Interviewer: Our starting design is an 81-residue minibinder, and its target is a response regulatory domain-containing protein from Actinomycetota.

The target sequence is: MGAMSDVVKHESGDVSVRKARILLYSDDRNVREKVRFAVGPTTHGQPIEWTETATHAAVTERLDNGTFDLVILDGEAAKVGGMAVARQMKHELYACPPILLLVGRPGDAWLATWSEADAAVSHPLDPFVVRDAVDSFFAPATA

The binder starts as: MDEKMLEKLIKLADEEGFTNTQIDFITFELSELVDEYKVKDFDIVAEIVKFVKESVFNQPNQDPSSHELFKEKAEEIIKKN

A model of the two together, with the target as the first chain:
């Protein structure tokens, strides 16, 4: 007949998973959709939070007001191409996030080096190549 | 580089079939050279664009030395004029 005085511990199984924050720049909505579809909702099981931008001004605003784990830049974007954005980021940001550049064709890969991007994938976008490139920036989950 | 020359450069590069990635490279690099050497004649710029197409971008094994080749030849073309 002893009354139990202990607080009943409710075991909550919810663990908040930090999302992978990815900034995606292209003026072409079809390019942005192809990238998001290729990568899917997770990278190595980590949920992804996408920030899509269609203009250089929007990229600048988002970088000024947030942090990102990866920035994907379309080198084929009109008006201000991803290479120009990559060079500006590497020059101006103290702690520049990794940059994945989408170049215009396979032969343009050396231009990713010229732009100081951290990796490159060429158009036309192969979804398996895009996913593998994005995954390479994130650690697999460990046991 | 002034706006009129830049518009002509972009139009020519597009007509020559450059990717936008390649156009960004050539507009950046030529703008610096045009300003440094005070190039006024678009025919000089056009000659450089056609060299880059045939001797850099159309080559099968491009690497960072392609940048050095571009700069060396672009300056050579400018100085002969």
């Amino acid at each position: 007949m002893g009354a139990m005085s202990d607080v009943v511990k409710h075991e909550s199984g919810d663990v908040s998973v930090r999302k992978a924050r990815i900034l995606l720049y292209s003026d072409d909505r079809n390019v942005r959709e192809k990238v998001r579809f290729a990568v899917g909702p997770t990278t190595h099981g980590q949920p992804i939070e996408w920030t899509e931008t269609a203009t250089h001004a929007a990229v600048t605003e988002r970088l000024d007001n947030g942090t990102f784990d990866l920035v994907i830049l379309d080198g084929e974007a009109a008006k201000v191409g991803g290479m120009a954005v990559a060079r500006q980021m590497k020059h101006e940001l103290y702690a520049c996030p990794p940059i994945l550049l989408l170049v215009g064709r396979p032969g343009d890969a050396w231009l990713a080096t010229w732009s100081e991007a951290d990796a490159a994938v060429s158009h036309p976008l192969d979804p398996f190549v895009v996913r593998d490139a994005v995954d390479s920036f994130f650690a697999p989950a460990t046991a | 580089m002034d706006e009129k020359m830049l518009e002509k450069l972009i139009k020519l590069a597009d007509e020559e079939g450059f990717t936008n990635t390649q156009i960004d490279f050539i507009t950046f690099e030529l703008s610096e050279l045009v300003d440094e050497y005070k190039v006024k004649d678009f025919d000089i710029v056009a000659e450089i664009v056609k060299f880059v197409k045939e001797s850099v971008f159309n080559q099968p094994n491009q690497d960072p030395s392609s940048h050095e080749l571009f700069k060396e030849k672009a300056e050579e073309i400018i100085k002969k004029n």

How do the two fit together?

Designer: All the structures and effects here are computed, from predicted complexes assessed at the interface, and none is measured. The binder leans mostly on its second helix. At the start of that helix, N20 and T21 hydrogen-bond to target E76. T21 also bonds to the backbone of target G75 and G104 while nestling against M83, V103 and L111. Binder T19 and Q22 bond to target D108, and binder D24 to the backbone of target G81.

Further along, binder F25 lies against target W110, L111 and W114. Binder F28, E29 and H67 also meet W114, while binder F57, Q62 and S66 gather around W110.

Interviewer: What happens with T19E+D63M?

Designer: Predicted affinity decreases sharply, and the mutant has no reliable placement on the target. Binder T19 sits in a loop against target G104 and R105 and bonds to D108. Glutamate would put a negative charge beside that aspartate, a plausible source of repulsion. Binder D63 only grazes target W110, but its share of the loss cannot be separated out.

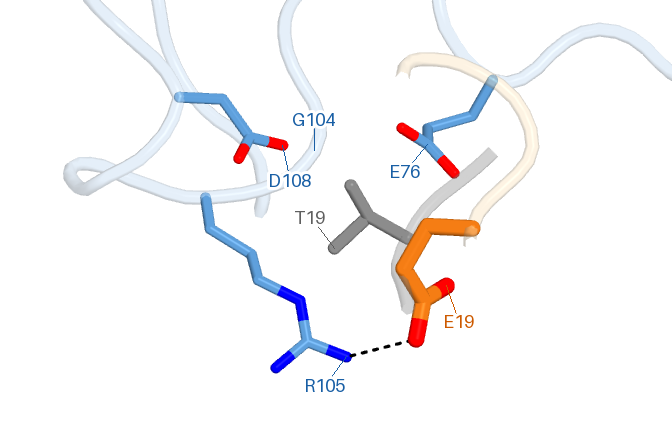
T19E is shown near target E76, G104, R105 and D108, with the old side chain gray, the new one orange and target residues blue. Only one of the repeated predictions is pictured each time, with dashes for its possible hydrogen bonds; the text goes by what most predictions agree on, which may be fewer bonds.

Interviewer: And the opposite charge there, in T19R+F25M?

Designer: That is also a large predicted loss, with no dependable binding geometry. Arginine and glutamate are both much longer than threonine, so position 19 may need a small hydrogen-bonding group. However, F25M also takes an aromatic ring away from the target's tryptophans, and either mutation could be responsible.

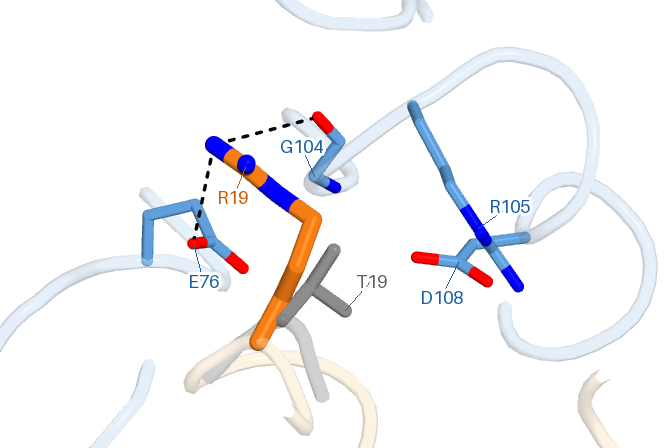
T19R is shown with target E76, G104, R105 and D108.

Interviewer: How does N20D+Q22I fare?

Designer: Computed binding goes down steeply, and the complex is too uncertain to read new contacts from. Aspartate at binder position 20 would bring an acid next to target E76, while isoleucine at 22 cannot make glutamine's side-chain hydrogen bond to target D108. Both look poorly suited to this acidic patch.

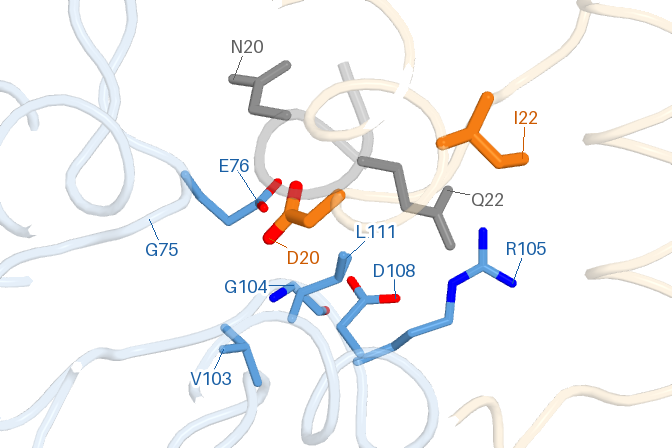
N20D+Q22I is laid onto the earlier design's pose, near target E76, R105 and D108.

Interviewer: What about Q62P+S66N?

Designer: Predicted affinity is essentially unchanged, so the starting design remains the running best. Proline in the binder loop still touches target W110 but gives up glutamine's hydrogen bond to it. Asparagine at 66, in the binder's fourth helix, rests on W110 as serine does. The mutations could each be neutral, or they could cancel.

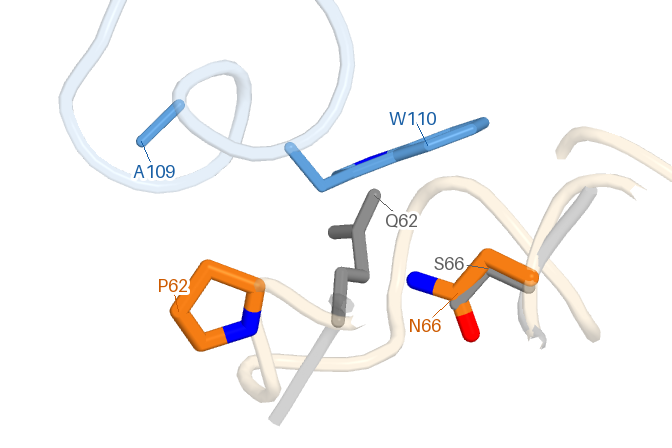
Q62P+S66N is shown by target A109 and W110, with the old binder laid onto the new pose.

Interviewer: What does F18R+T21L do?

Designer: This mutant is predicted to bind far worse and finds no convincing position. Binder T21 uses both halves of its side chain, offering a hydroxyl to the target's loops and a methyl group to the nonpolar residues nearby. Leucine is bulkier and has no hydroxyl, making it a likely cause. Binder F18 has no consistent target contact, though replacing it could disturb the binder's own fold.

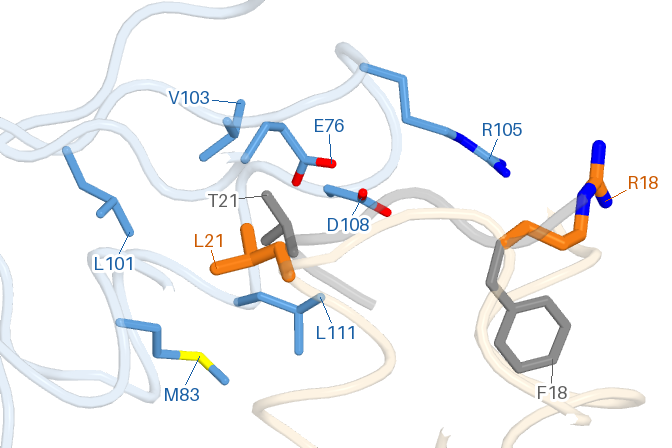
F18R+T21L is shown with target residues including E76, M83, V103 and L111.

Interviewer: And E29D alone?

Designer: Computed binding goes down. Glutamate at 29, on the binder's second helix, both lies against target W114 and hydrogen-bonds to it. Aspartate keeps the touch but loses the bond. It has the same charge and is one carbon shorter, which suggests that reach matters here.

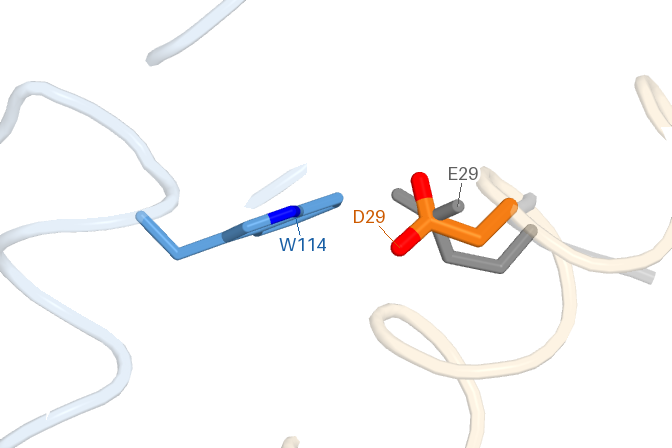
E29D is shown beside target W114.

Interviewer: What comes of G17R?

Designer: Predicted binding stays about level, and the mutation is not kept. Neither glycine nor arginine at this binder loop position engages the target consistently, so the added charge seems to have no partner.

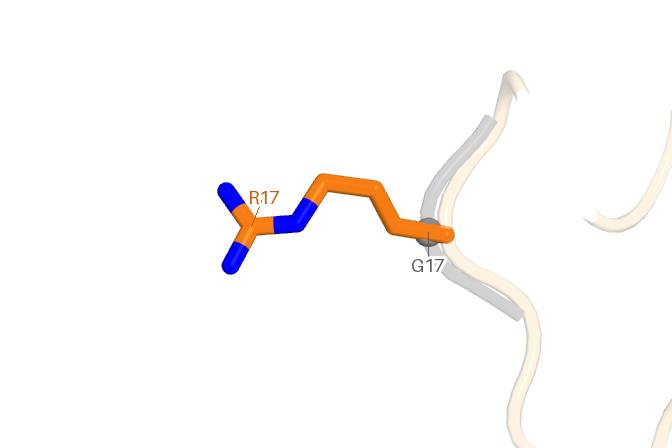
G17R is shown with no target residue close enough to be drawn.

Interviewer: Back at binder position 29, how about E29Q?

Designer: There is no appreciable change in predicted affinity, so E29 stays. Glutamine remains against target W114 but, like aspartate, loses the hydrogen bond. That bond alone therefore cannot explain the E29D result. A side chain long enough to lie along the tryptophan ring may count for more.

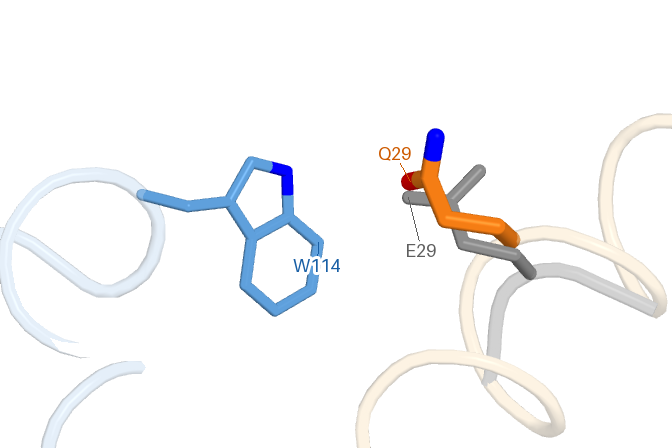
E29Q is shown beside target W114.

Interviewer: What is the result for N20L+F25I?

Designer: A large predicted loss, with no trustworthy pose. Leucine removes the amide that binder N20 presents to the target's E76 loop. Isoleucine replaces the flat ring of binder F25 with a shorter, branched group that may fill the space among target W110, L111 and W114 less well. The pair does not tell us which matters more.

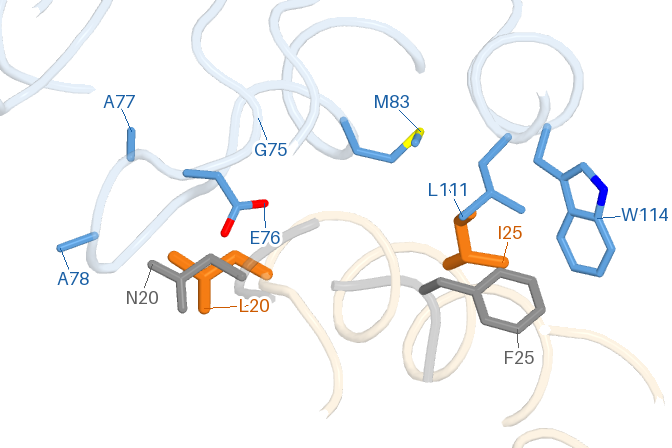
N20L+F25I is shown with target residues including E76, M83, L111 and W114.

Interviewer: And S66N on its own?

Designer: Predicted affinity increases, and this becomes the running best. Binder N66 still rests on target W110, perhaps covering more of the ring with its flat amide, and binder Q62 gains a contact with target G107. Since the same mutation brings no net gain alongside Q62P, the proline probably offsets it there.

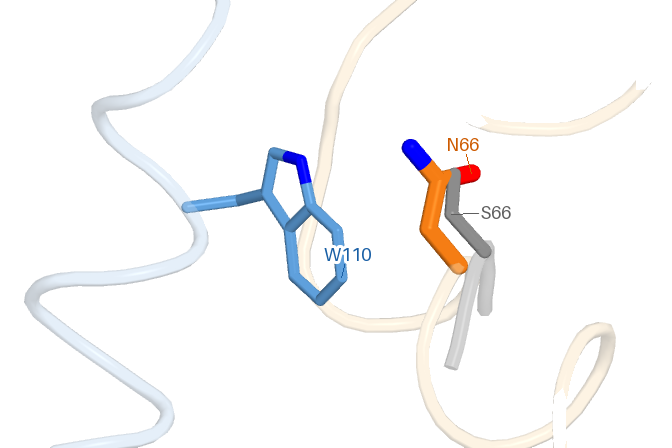
S66N is shown beside target W110.

Interviewer: With N66 in place, what does F25T+Q62L do?

Designer: Computed binding goes down a long way. Threonine at binder position 25 touches target M83, L111 and W114 but no longer reaches W110. Leucine at 62 stays on W110, without the hydrogen bond or the contact with target G107. Elsewhere, binder T21 parts from target M83 and binder F28 from target W114, although binder H67 gains a hydrogen bond to W114. Together the mutations seem to loosen the fit around the tryptophans.

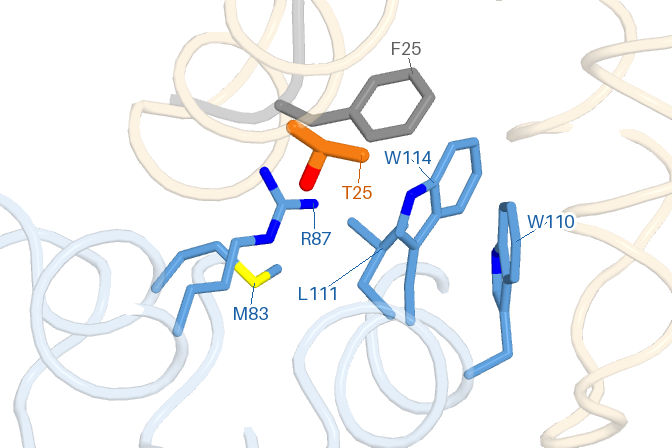
F25T is shown with target M83, R87, W110, L111 and W114.

Interviewer: How does E29R+K38G compare with the running best?

Designer: It is predicted to bind far better, and both mutations are carried forward. Binder R29 lies against target W114 without glutamate's hydrogen bond. Arginine is long, and its positive charge can interact favorably with an aromatic ring, which would fit the aspartate and glutamine results.

Still, the contacts do not explain a gain this large, and binder Q62 even loses its close fit against target W110 while keeping the hydrogen bond. Binder loop position 38 has no lasting target contact before or after, but glycine there could contribute indirectly.

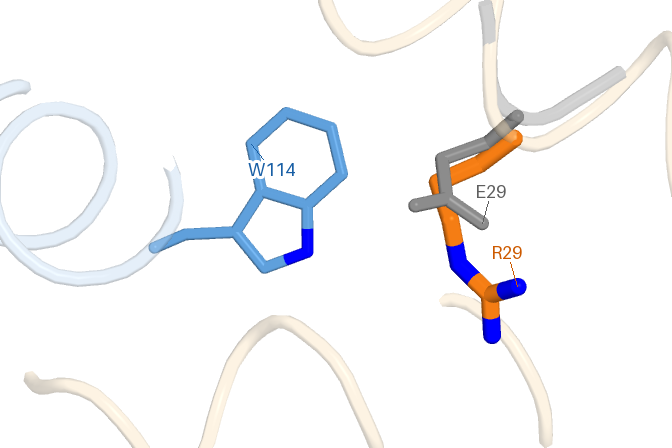
E29R is shown beside target W114.

Interviewer: What happens with Q62A?

Designer: Predicted affinity decreases. Alanine in this binder loop preserves the contact with target G107 but cannot hydrogen-bond to target W110 through its side chain. As a single mutation, it is good evidence that the bond is useful, and it agrees with the proline and leucine mutants, which also lose it.

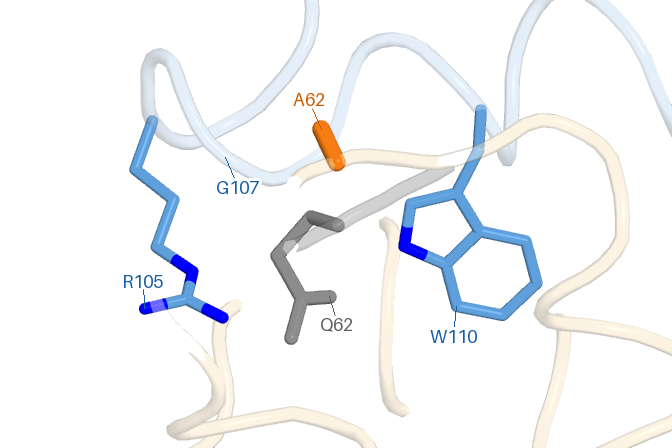
Q62A is shown with target R105, G107 and W110.

Interviewer: And F25M+F28L?

Designer: The mutant is predicted to bind worse. Methionine at binder position 25 still meets target W110, L111 and W114, while leucine at 28 keeps W114 but loses target R87. Both replacements are hydrophobic, so the breadth of an aromatic ring may matter at one or both positions. Because M25 permits a defined complex here, T19R looks the likelier problem in T19R+F25M, although the backgrounds differ.

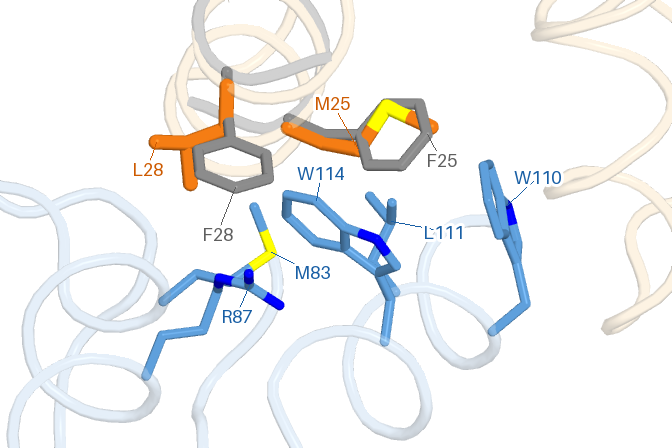
F25M+F28L is shown with target M83, R87, W110, L111 and W114.

Interviewer: What about Q22E+T27S?

Designer: Computed binding goes up, and the pair joins the running best. Binder position 22 trades its hydrogen bond to target D108 for a salt bridge with target R105. The glutamate remains against the negatively charged D108, so the attraction presumably outweighs that repulsion. Binder position 27, on the same helix, makes no regular target contact as threonine or serine. The salt bridge is the natural explanation, but no mutant isolates it.

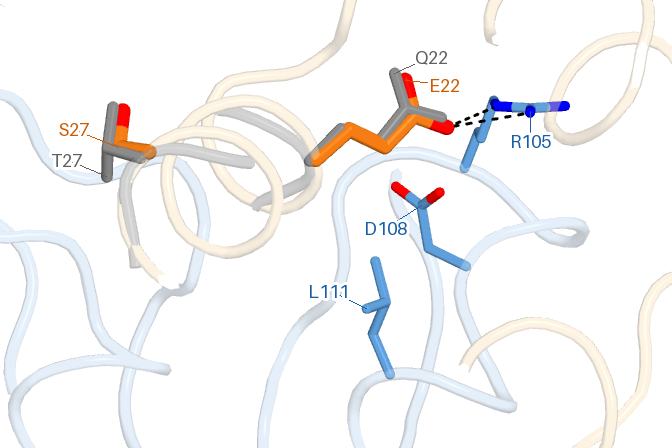
Q22E+T27S is shown with target R105, D108 and L111.

Interviewer: How does T21K fare?

Designer: Predicted affinity decreases drastically, leaving no credible arrangement of the complex. In the running best, binder T21 bonds to target G75, E76 and G104 and tucks against V103 and L111. Lysine might seem a good partner for E76, but it is probably too long for this niche and cannot reproduce the hydroxyl's bonding geometry. Here the loss belongs to position 21 alone.

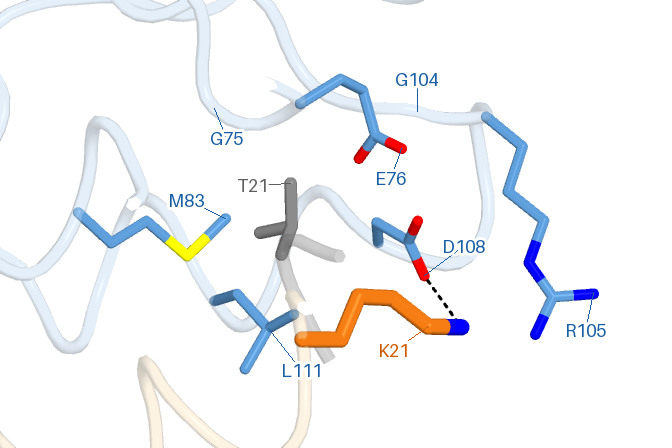
T21K is shown with target residues including G75, E76, G104 and L111.

Interviewer: And N20Y+D24P?

Designer: The predicted loss is large, and the binder's placement becomes uncertain. Tyrosine puts a bulky ring where binder N20 bonds to target E76. Binder D24 only brushes target G81, M83 and A84 in the running best, but proline lacks a backbone amide hydrogen and could distort the helix that carries much of the interface. Either change might be enough.

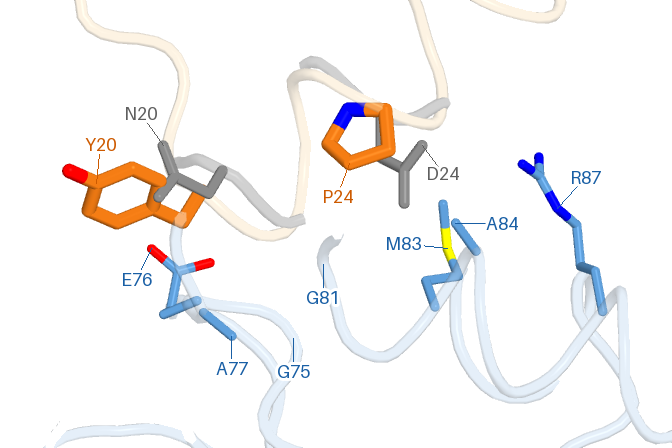
N20Y+D24P is laid onto the earlier design's pose, near target E76, G81, M83 and A84.

Interviewer: Which design comes out best overall?

Designer: The one carrying Q22E+T27S+E29R+K38G+S66N. It is predicted to bind far better than the start, and its interface is modelled with confidence.

Its sequence is: MDEKMLEKLIKLADEEGFTNTEIDFISFRLSELVDEYGVKDFDIVAEIVKFVKESVFNQPNQDPSNHELFKEKAEEIIKKN

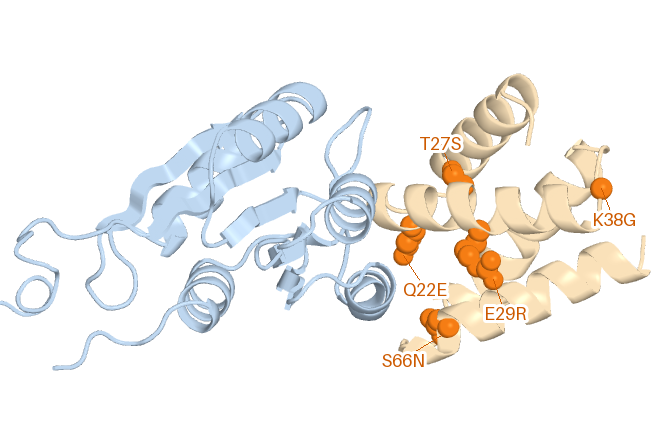
The whole final complex is shown with the target pale blue, the binder pale orange and the side chains that differ from the start as orange spheres.

Interviewer: So what does this target want from a binder?

Designer: The predictions favor a compact polar anchor next to broad coverage of two tryptophans. The anchor is binder T21, bonded to target G75, E76 and G104. Binder T19 and N20 support it with short hydrogen-bonding side chains, though the evidence for them comes from paired mutations. Glutamate at binder position 22 appears useful for reaching target R105.

Around target W110 and W114, the predictions favor aromatic rings at binder positions 25 and 28, a hydrogen-bonding glutamine at 62 and asparagine at 66. Position 29 seems to need a long side chain, with arginine doing best in the company of K38G. Binder F57 and H67 also line this patch, but no mutant tests them.

The changes to avoid, on these predictions, are bulk or charge at binder positions 19 to 21, shrinking the side chains that cover the tryptophans, losing the hydrogen bond to target W110 and, probably, putting proline within the binder's second helix.